Tuning a helical minibinder against a bacterial DUF29 protein

The starting design was a 73-residue minibinder with three helices, modelled against a bacterial DUF29 domain-containing protein.

Target sequence: MNKIKYEEDYYLWTQTMVEKFKNKDYLNIDWDNLIEEIEDLGKSQKRAVESLLLRLTEHILKLKYWETERERNKKHWQSEVVNFLVLLRKRLKESPSLKNNLAEIYEETLLDSKRSMSKLFDLPEQIELTLAQVLDEDWFPN

Starting binder: MEFDFSNADDLQRAAIQILRALARRYGGKNGGPDFGFSLDDFRDLFKDFDPETFFIDLKDFLLDMKKYVESLA

Predicted complex (target, then binder):
Amino acid sequence: MNKIKYEEDYYLWTQTMVEKFKNKDYLNIDWDNLIEEIEDLGKSQKRAVESLLLRLTEHILKLKYWETERERNKKHWQSEVVNFLVLLRKRLKESPSLKNNLAEIYEETLLDSKRSMSKLFDLPEQIELTLAQVLDEDWFPN
Amino acid sequence: MEFDFSNADDLQRAAIQILRALARRYGGKNGGPDFGFSLDDFRDLFKDFDPETFFIDLKDFLLDMKKYVESLA
């Protein structure tokens, strides 16, 4: 029954679970879907940081290596870097745990950004772009 | 707000607040929560909220409670 309501009427499912918690009716709680929702909430927070870091890194690669488009787009790309950095820093300030894990997240993000940007312009095989450089608001590649 | 998940009343309060927040933010096409569920929805609800540790600790505690409750049935 709880699974059917979860899939058919999410709002009603949440209200039913609230009442079960209020009444301490733990045997009738839909544990599997509740645990899945909590796990999804945690994953969505990490995915927001990953997306911001990816977009930031992509724009830094554009600024540094997309020479044919740089003059036309430089101010736009620099503006987006500032915006992504502001949003990313806000998230990291609010989640010290994600900040502490950021280096691991960046390893995958750099690889993903190189893969996506290589479809648009040529990248050297060796790219030196540290997480510290990506997070440095006073640093813009020439 | 600090959570002590060894305390059943704190678990109850956390679960109720999370379920109410999910009900307000429902927007998924297939009846599930929106992928883009925002940290902003929780910062006003919980003082000193760190989503990484909070949701991890809550999930682990709910798993333990499920095992306990199932052992009684």

The binder's first and third helices lay across a largely hydrophobic target surface that included F21, W31, L34, I35, I38 and L41. Its second helix and the following loop reached a more polar patch, from target K90 to S97. Nothing was measured in the lab: every structure was computed, and every effect was called from a model's assessment of the interface. Each mutant of the binder was compared with the parent sequence, meaning the best design up to that point.

The first mutant was A23→N, in the first helix, where alanine rested against target Y11 and T14. With this mutation applied, binding was predicted to stay about flat. Asparagine kept both contacts and added hydrogen bonds to T14 and the Y11 backbone. Those bonds may only have repaid the cost of taking a polar group out of water. The parent sequence stayed.

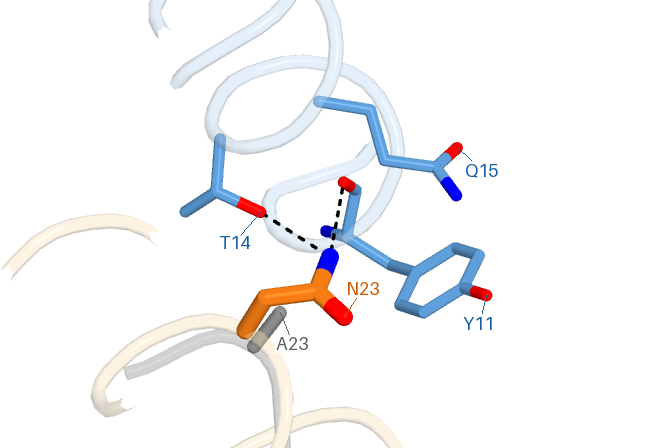
A23→N beside target Y11, T14 and Q15, with the old side chain gray, the new one orange and target residues blue. Throughout, dashed lines are the polar contacts of just the one model drawn; a bond that most other predictions lack is treated as absent in the text.

Next came D50→H with K59→N. The loop aspartate hydrogen-bonded to target S95 and S97, while the lysine, in the third helix, lay against target I35 and E39. The pair greatly weakened predicted binding, and the model could no longer place the binder reliably. A carboxylate suits serine hydroxyls and backbone amides, so losing it was a plausible cause, though the lysine mutation could also have mattered.

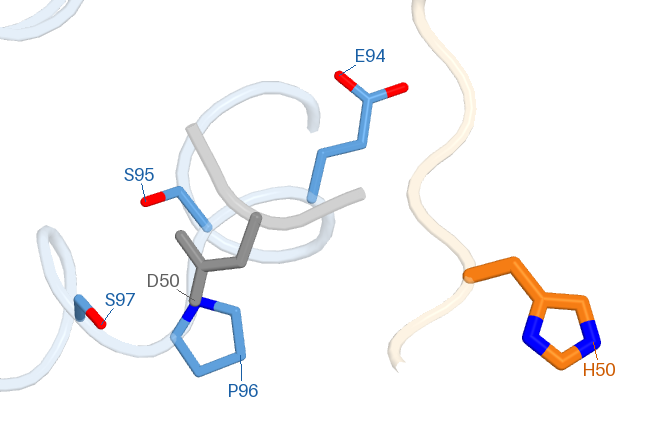
D50→H, laid onto the earlier design's pose, near target E94, S95, P96 and S97.

Another mutant combined G31→D, D50→P and L62→W. The loop glycine had no lasting target contact, D50 held the two serines, and L62 sat against target W31, L34 and I35. With these mutations, the modelled association seemed to deteriorate sharply, leaving no trustworthy pose. Proline could not have replaced aspartate's hydrogen bonds, and tryptophan may have been too large for the leucine's place.

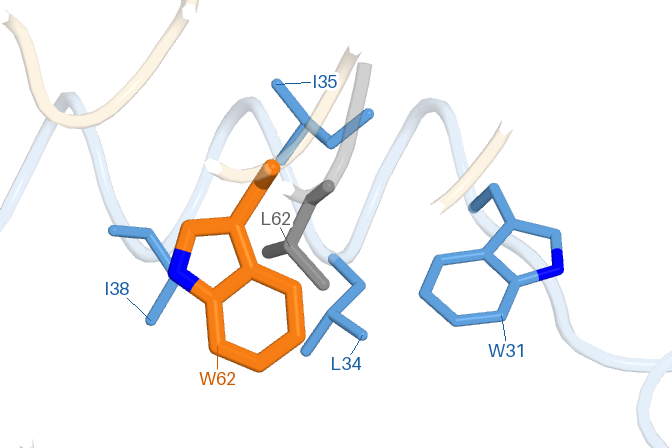
L62→W among target W31, L34, I35 and I38.

P51→A changed the start of the third helix, where proline touched target Q45 and S95. When it was applied, binding was predicted to go up. Alanine touched Q45 and E94 and made a backbone-to-backbone hydrogen bond with E94. Proline lacks an amide hydrogen, so replacing it probably freed the backbone to pair with the target while keeping the side chain small. This became the parent sequence.

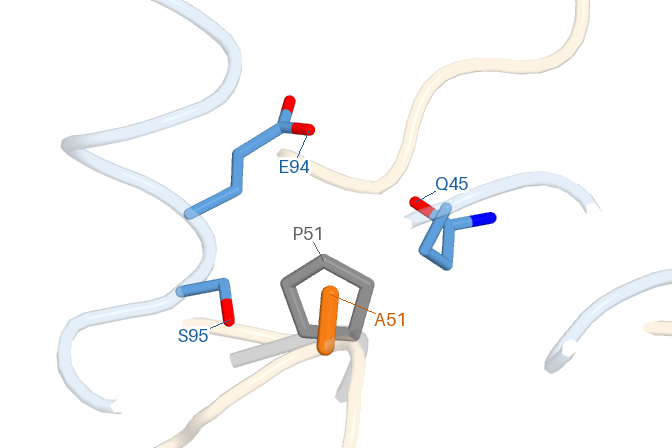
P51→A beside target Q45, E94 and S95.

K29→P, R43→V, F55→R and L58→A came together. K29 had no regular partner, R43 sat near the like charge of target K93, F55 covered target L41, G42 and Q45, and L58 met target I38. The set severely weakened predicted binding, and no dependable complex emerged. Charging one hydrophobic contact and shrinking its neighbour probably hurt, although no mutation was tested alone.

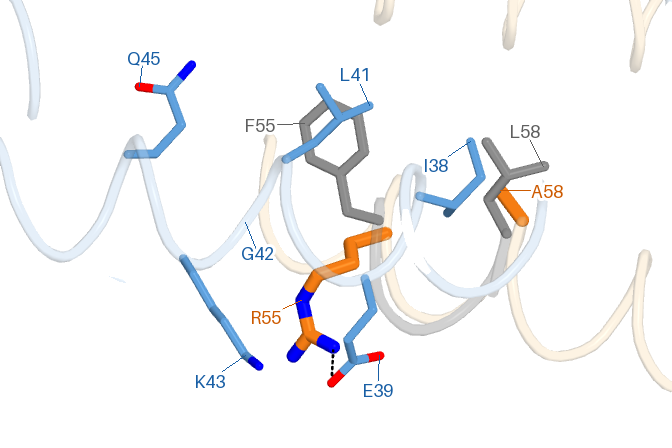
F55→R and L58→A facing target I38, L41, G42 and Q45.

The next mutant carried L22→R, D50→S, F55→Y and L63→M. The leucines touched target Y10 and I35, respectively, D50 bonded to the serines, and F55 lay over target L41. With this set, the predicted association seemed to deteriorate badly, and the binder's placement became uncertain. Arginine and tyrosine brought polar groups to hydrophobic contacts, and serine lacked aspartate's charge; any of these might have been responsible.

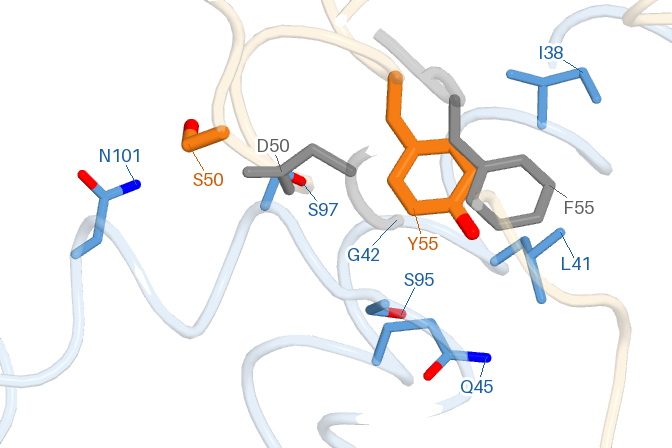
F55→Y and D50→S near target I38, L41, G42, Q45, S95 and S97.

S38→L and D40→E both lay in the second helix. The serine made no consistent target contact, and the aspartate sat near target E94, another negative charge. Once both were applied, binding was predicted to rise. Leucine also stayed off the target, glutamate only grazed E94, and binder F35 gained contact with target L41. Eased repulsion or a steadier helix could explain the gain, since both new residues favor helices more than the old ones. Both were carried forward.

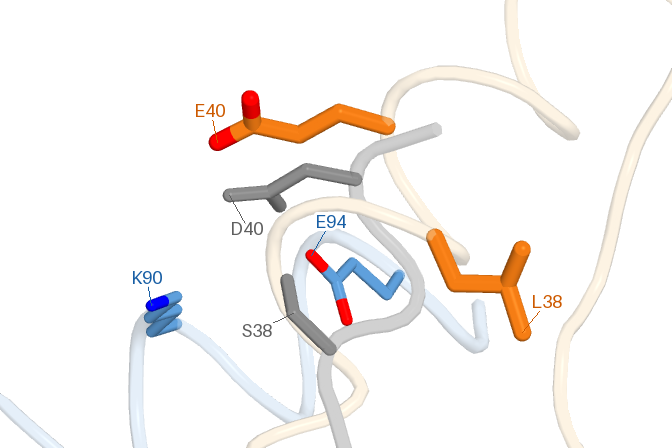
D40→E and S38→L, with target K90 and E94.

A51→L enlarged the residue that touched target Q45 and bonded to the E94 backbone. This mutation weakened predicted binding. Leucine kept those contacts, but neighbouring D50 lost its hydrogen bond to target S95. Despite new polar contacts elsewhere, the extra bulk seemed to shift the loop unfavorably, and alanine stayed.

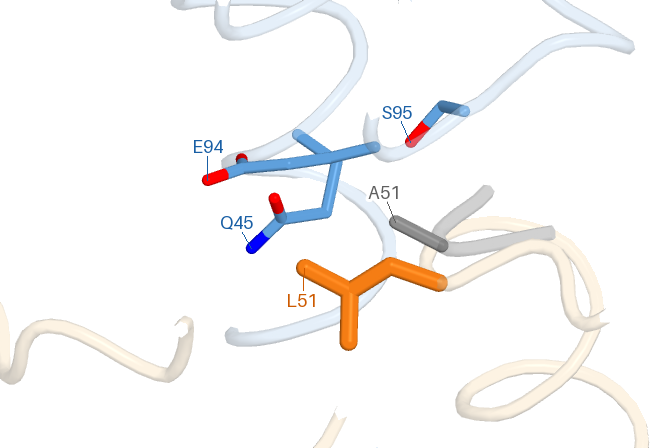
A51→L beside target Q45, E94 and S95.

A51→S put a hydroxyl on that same alanine, between target Q45 and E94. With serine, the modelled association seemed to deteriorate steeply. Yet every contact at this position survived, and serine even added a hydrogen bond to the E94 backbone. The contacts did not explain the loss; perhaps the site wanted something both small and nonpolar.

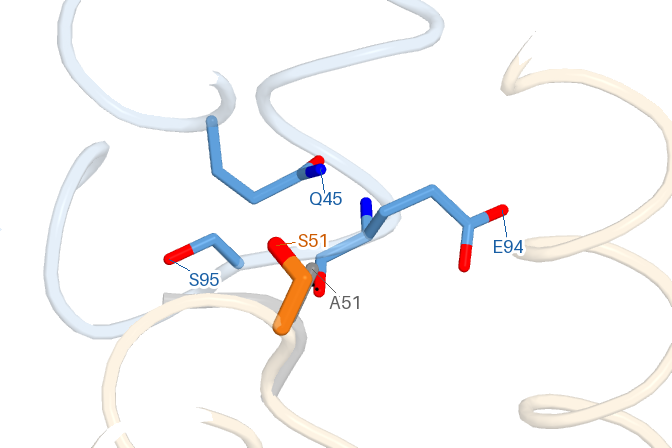
A51→S beside target Q45, E94 and S95.

L22→M, L39→N and K59→P altered all three helices. L22 touched target Y10 and E37, L39 touched target E94, and K59 touched target E39. When these were applied, binding was predicted to fall a long way, with no credible pose. Proline within a helix breaks its backbone hydrogen bonding, making it a natural but unproven suspect.

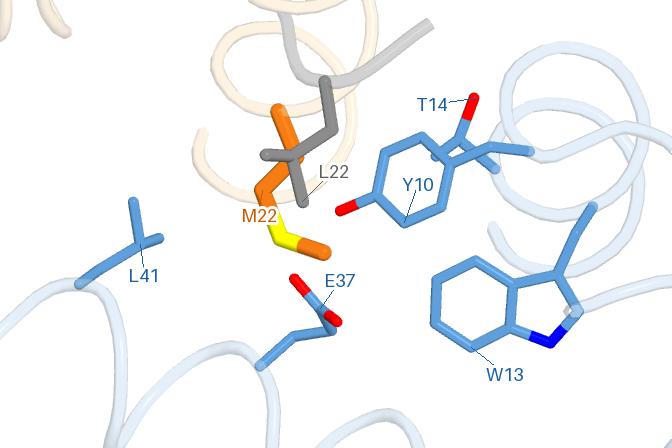
L22→M among target Y10, W13, T14, E37 and L41.

Then came Y26→N, L39→S, E52→L and K66→R. Binder Y26 touched target Y10, L39 touched target E94, and E52 bonded to target S97 beside L98. K66 lay on target W31 and I35 and formed a salt bridge with D32. The set left predicted binding essentially unchanged. Asparagine let go of Y10, serine still reached E94, and arginine kept W31 and the salt bridge. Leucine traded the S97 bond for contact with Q45 and a backbone bond to S95. Gains and losses may have cancelled, and none of these mutations was adopted here.

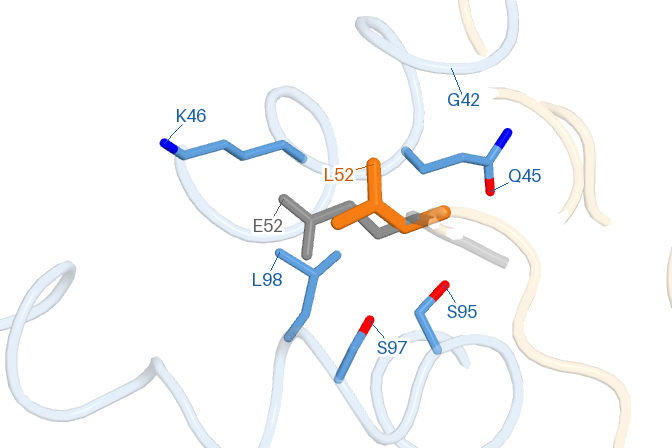
E52→L near target Q45, S95, S97 and L98.

Q12→W, D50→Y and K59→N followed. The glutamine touched target F21 and hydrogen-bonded to target Y26, D50 held the serines, and K59 met target E39. With this trio, the predicted association seemed to deteriorate drastically, and the model found no convincing arrangement. Large rings in place of two hydrogen-bonding residues may have cost both bonds and fit.

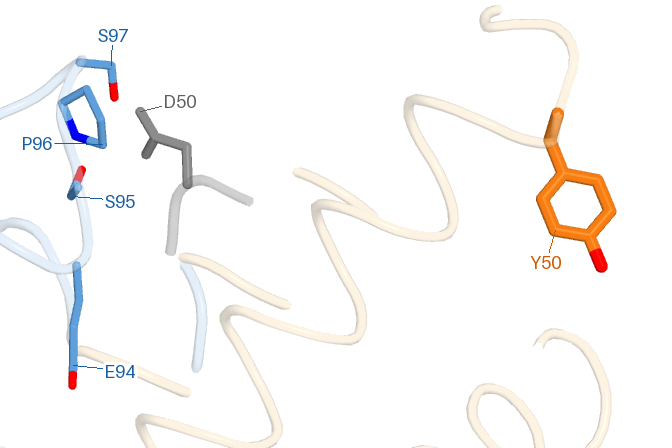
D50→Y, laid onto the earlier design's pose, near target E94, S95, P96 and S97.

R20→E was paired with A51→L. The arginine touched target V18 near the like charge of K22, and the alanine sat against target Q45 and E94. With both applied, binding was predicted to go down. Glutamate only brushed Q15, V18 and K22, forming no salt bridge. Leucine kept alanine's contacts, but D50 again lost its bond to S95. The charge reversal evidently did not rescue the leucine.

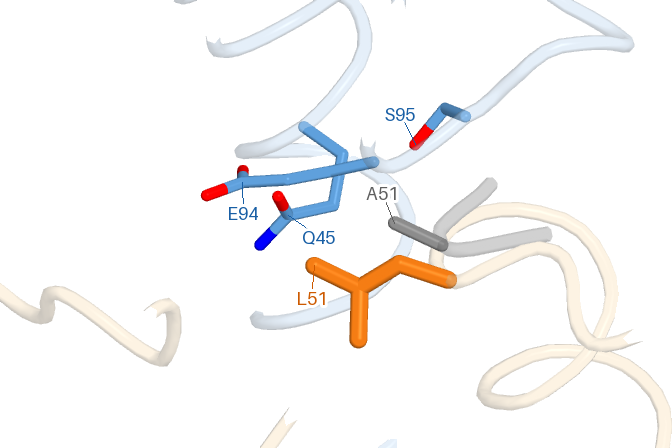
A51→L, from the mutant with R20→E, beside target Q45, E94 and S95.

L62→Y and V69→R changed the third helix. The leucine nestled among target W31, L34, I35 and I38, and the valine met target Y26 and L27. These mutations strongly weakened predicted binding and left the pose unresolved. Both put larger, more polar side chains against hydrophobic surface, which probably suited neither site.

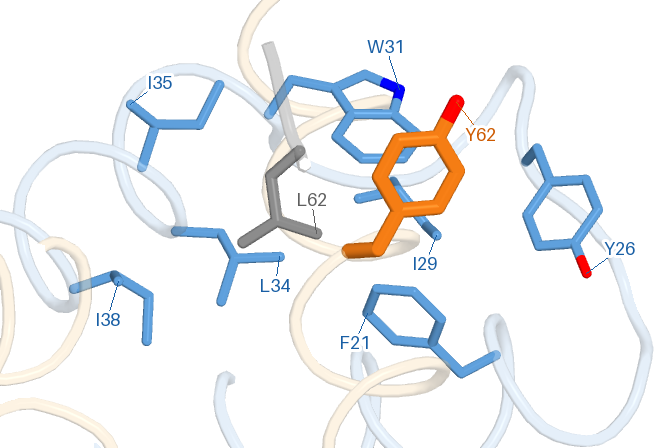
L62→Y, laid onto the earlier design's pose, among target W31, L34, I35 and I38.

Another mutant joined Y26→H, G27→R, R43→M and K66→R. Binder Y26 touched target Y10, and G27 had no settled contact. R43 bridged to target E94 but sat near positive K93, while K66 met target W31, I35 and D32. With these mutations, the modelled association seemed to improve. Histidine kept Y10, R27 skimmed Y11, and R66 retained W31 and the D32 salt bridge. Methionine lay along K93 and E94, perhaps using their carbon chains without any charge conflict. No single mutation could be credited, and all entered the parent sequence.

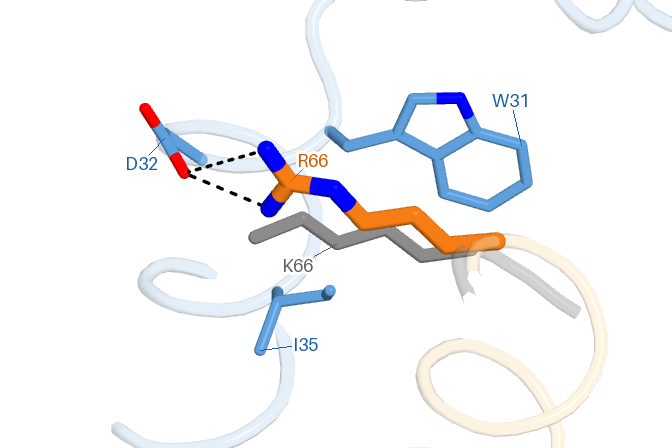
K66→R beside target W31, D32 and I35.

D4→T, A15→T and A23→G came next. D4 had no persistent target contact, A15 hardly reached target F21, and A23 rested on target Y11 and T14. When they were applied, binding was predicted to increase. T4 remained off the target and glycine made only faint contact, but T15 fitted against target F21 and L34, and binder M65 also reached F21. Better filling around that ring was a plausible reason, though not an isolated one. All were kept.

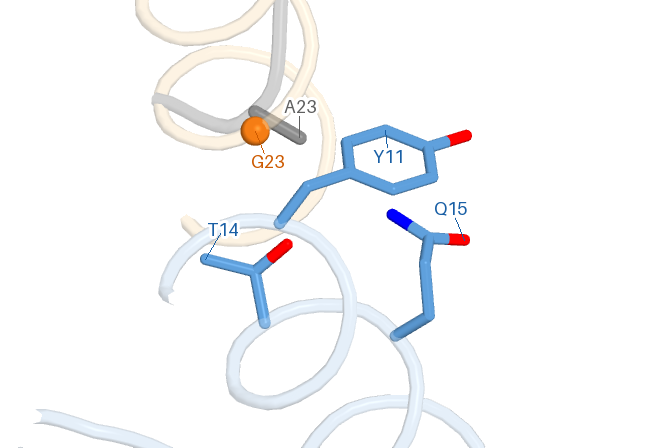
A23→G beside target Y11, T14 and Q15.

L39→S was then combined with A51→L, replacing two residues that touched target E94. The pair weakened predicted binding. Serine scarcely reached E94, and although L51 kept alanine's contacts, binder H26, R27 and M43 lost theirs with target Y10, Y11 and K93. That suggested a shift of the whole binder, and the parent sequence stood.

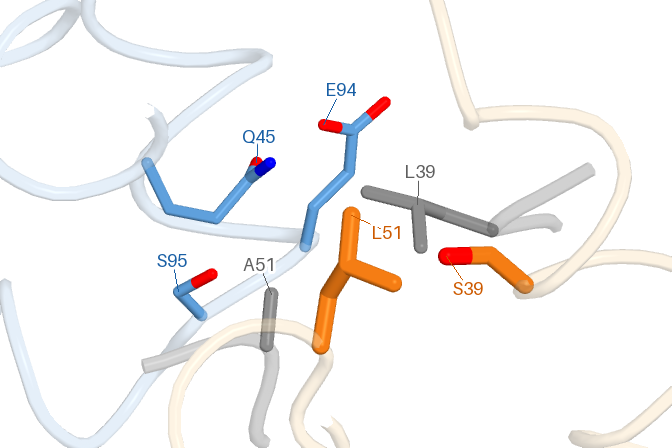
A51→L and L39→S near target Q45, E94 and S95.

A51→L also appeared with E52→L and M65→F. The alanine met target Q45 and E94, the glutamate met target S97 and L98, and the methionine touched target F21, Y26 and W31. With this combination, the predicted association seemed to deteriorate. L52 reached G42 and Q45 and bonded to S95 through its backbone, but gave up the S97 bond. F65 lost F21, and D50 lost its bond to S95. Since L51 had been unfavorable alone, the other mutations could not be judged.

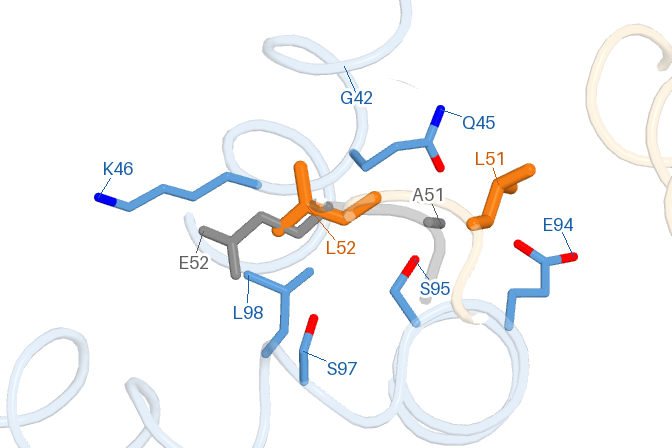
E52→L and A51→L near target G42, Q45, E94, S95, S97 and L98.

The best design overall carried D4→T, A15→T, A23→G, Y26→H, G27→R, S38→L, D40→E, R43→M, P51→A and K66→R. It had a confidently modelled interface and was predicted to bind far better than the starting design.

Final binder: MEFTFSNADDLQRATIQILRALGRRHRGKNGGPDFGFLLEDFMDLFKDFDAETFFIDLKDFLLDMRKYVESLA

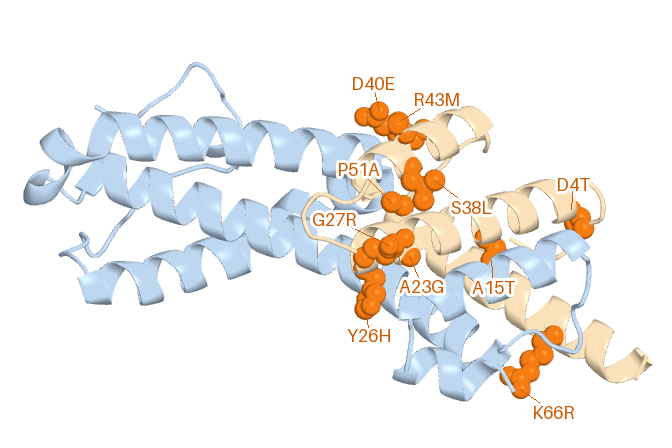
The final complex, with the target pale blue, the binder pale orange and side chains that differ from the start shown as orange spheres.

For this target, the predictions favored a close-fitting hydrophobic face. Binder L19 and T15 covered target F21 and L34, L22 met Y10 and L41, and F55 and L58 lay over the surface around I38. Binder L62, M65 and V69 continued the face across target W31, Y26 and L27. Mutants that put charged or bulkier polar residues at binder positions 22, 55, 62 or 69 fared badly, though always alongside other mutations.

At the polar patch, the predictions favored aspartate at binder position 50 to bond with target S95 and S97. Every mutant replacing it lost its pose, again never through that mutation alone. The clearest evidence was at position 51, where alanine, with its backbone paired to target E94, beat proline, leucine and serine.

Around the edges, the favored design had uncharged methionine at position 43 beside target K93 and E94, and salt bridges from binder E40, K59 and R66 to target K90, E39 and D32. The predictions argued against bulk or a hydroxyl at position 51, and against assuming that an extra hydrogen bond would make a better binder.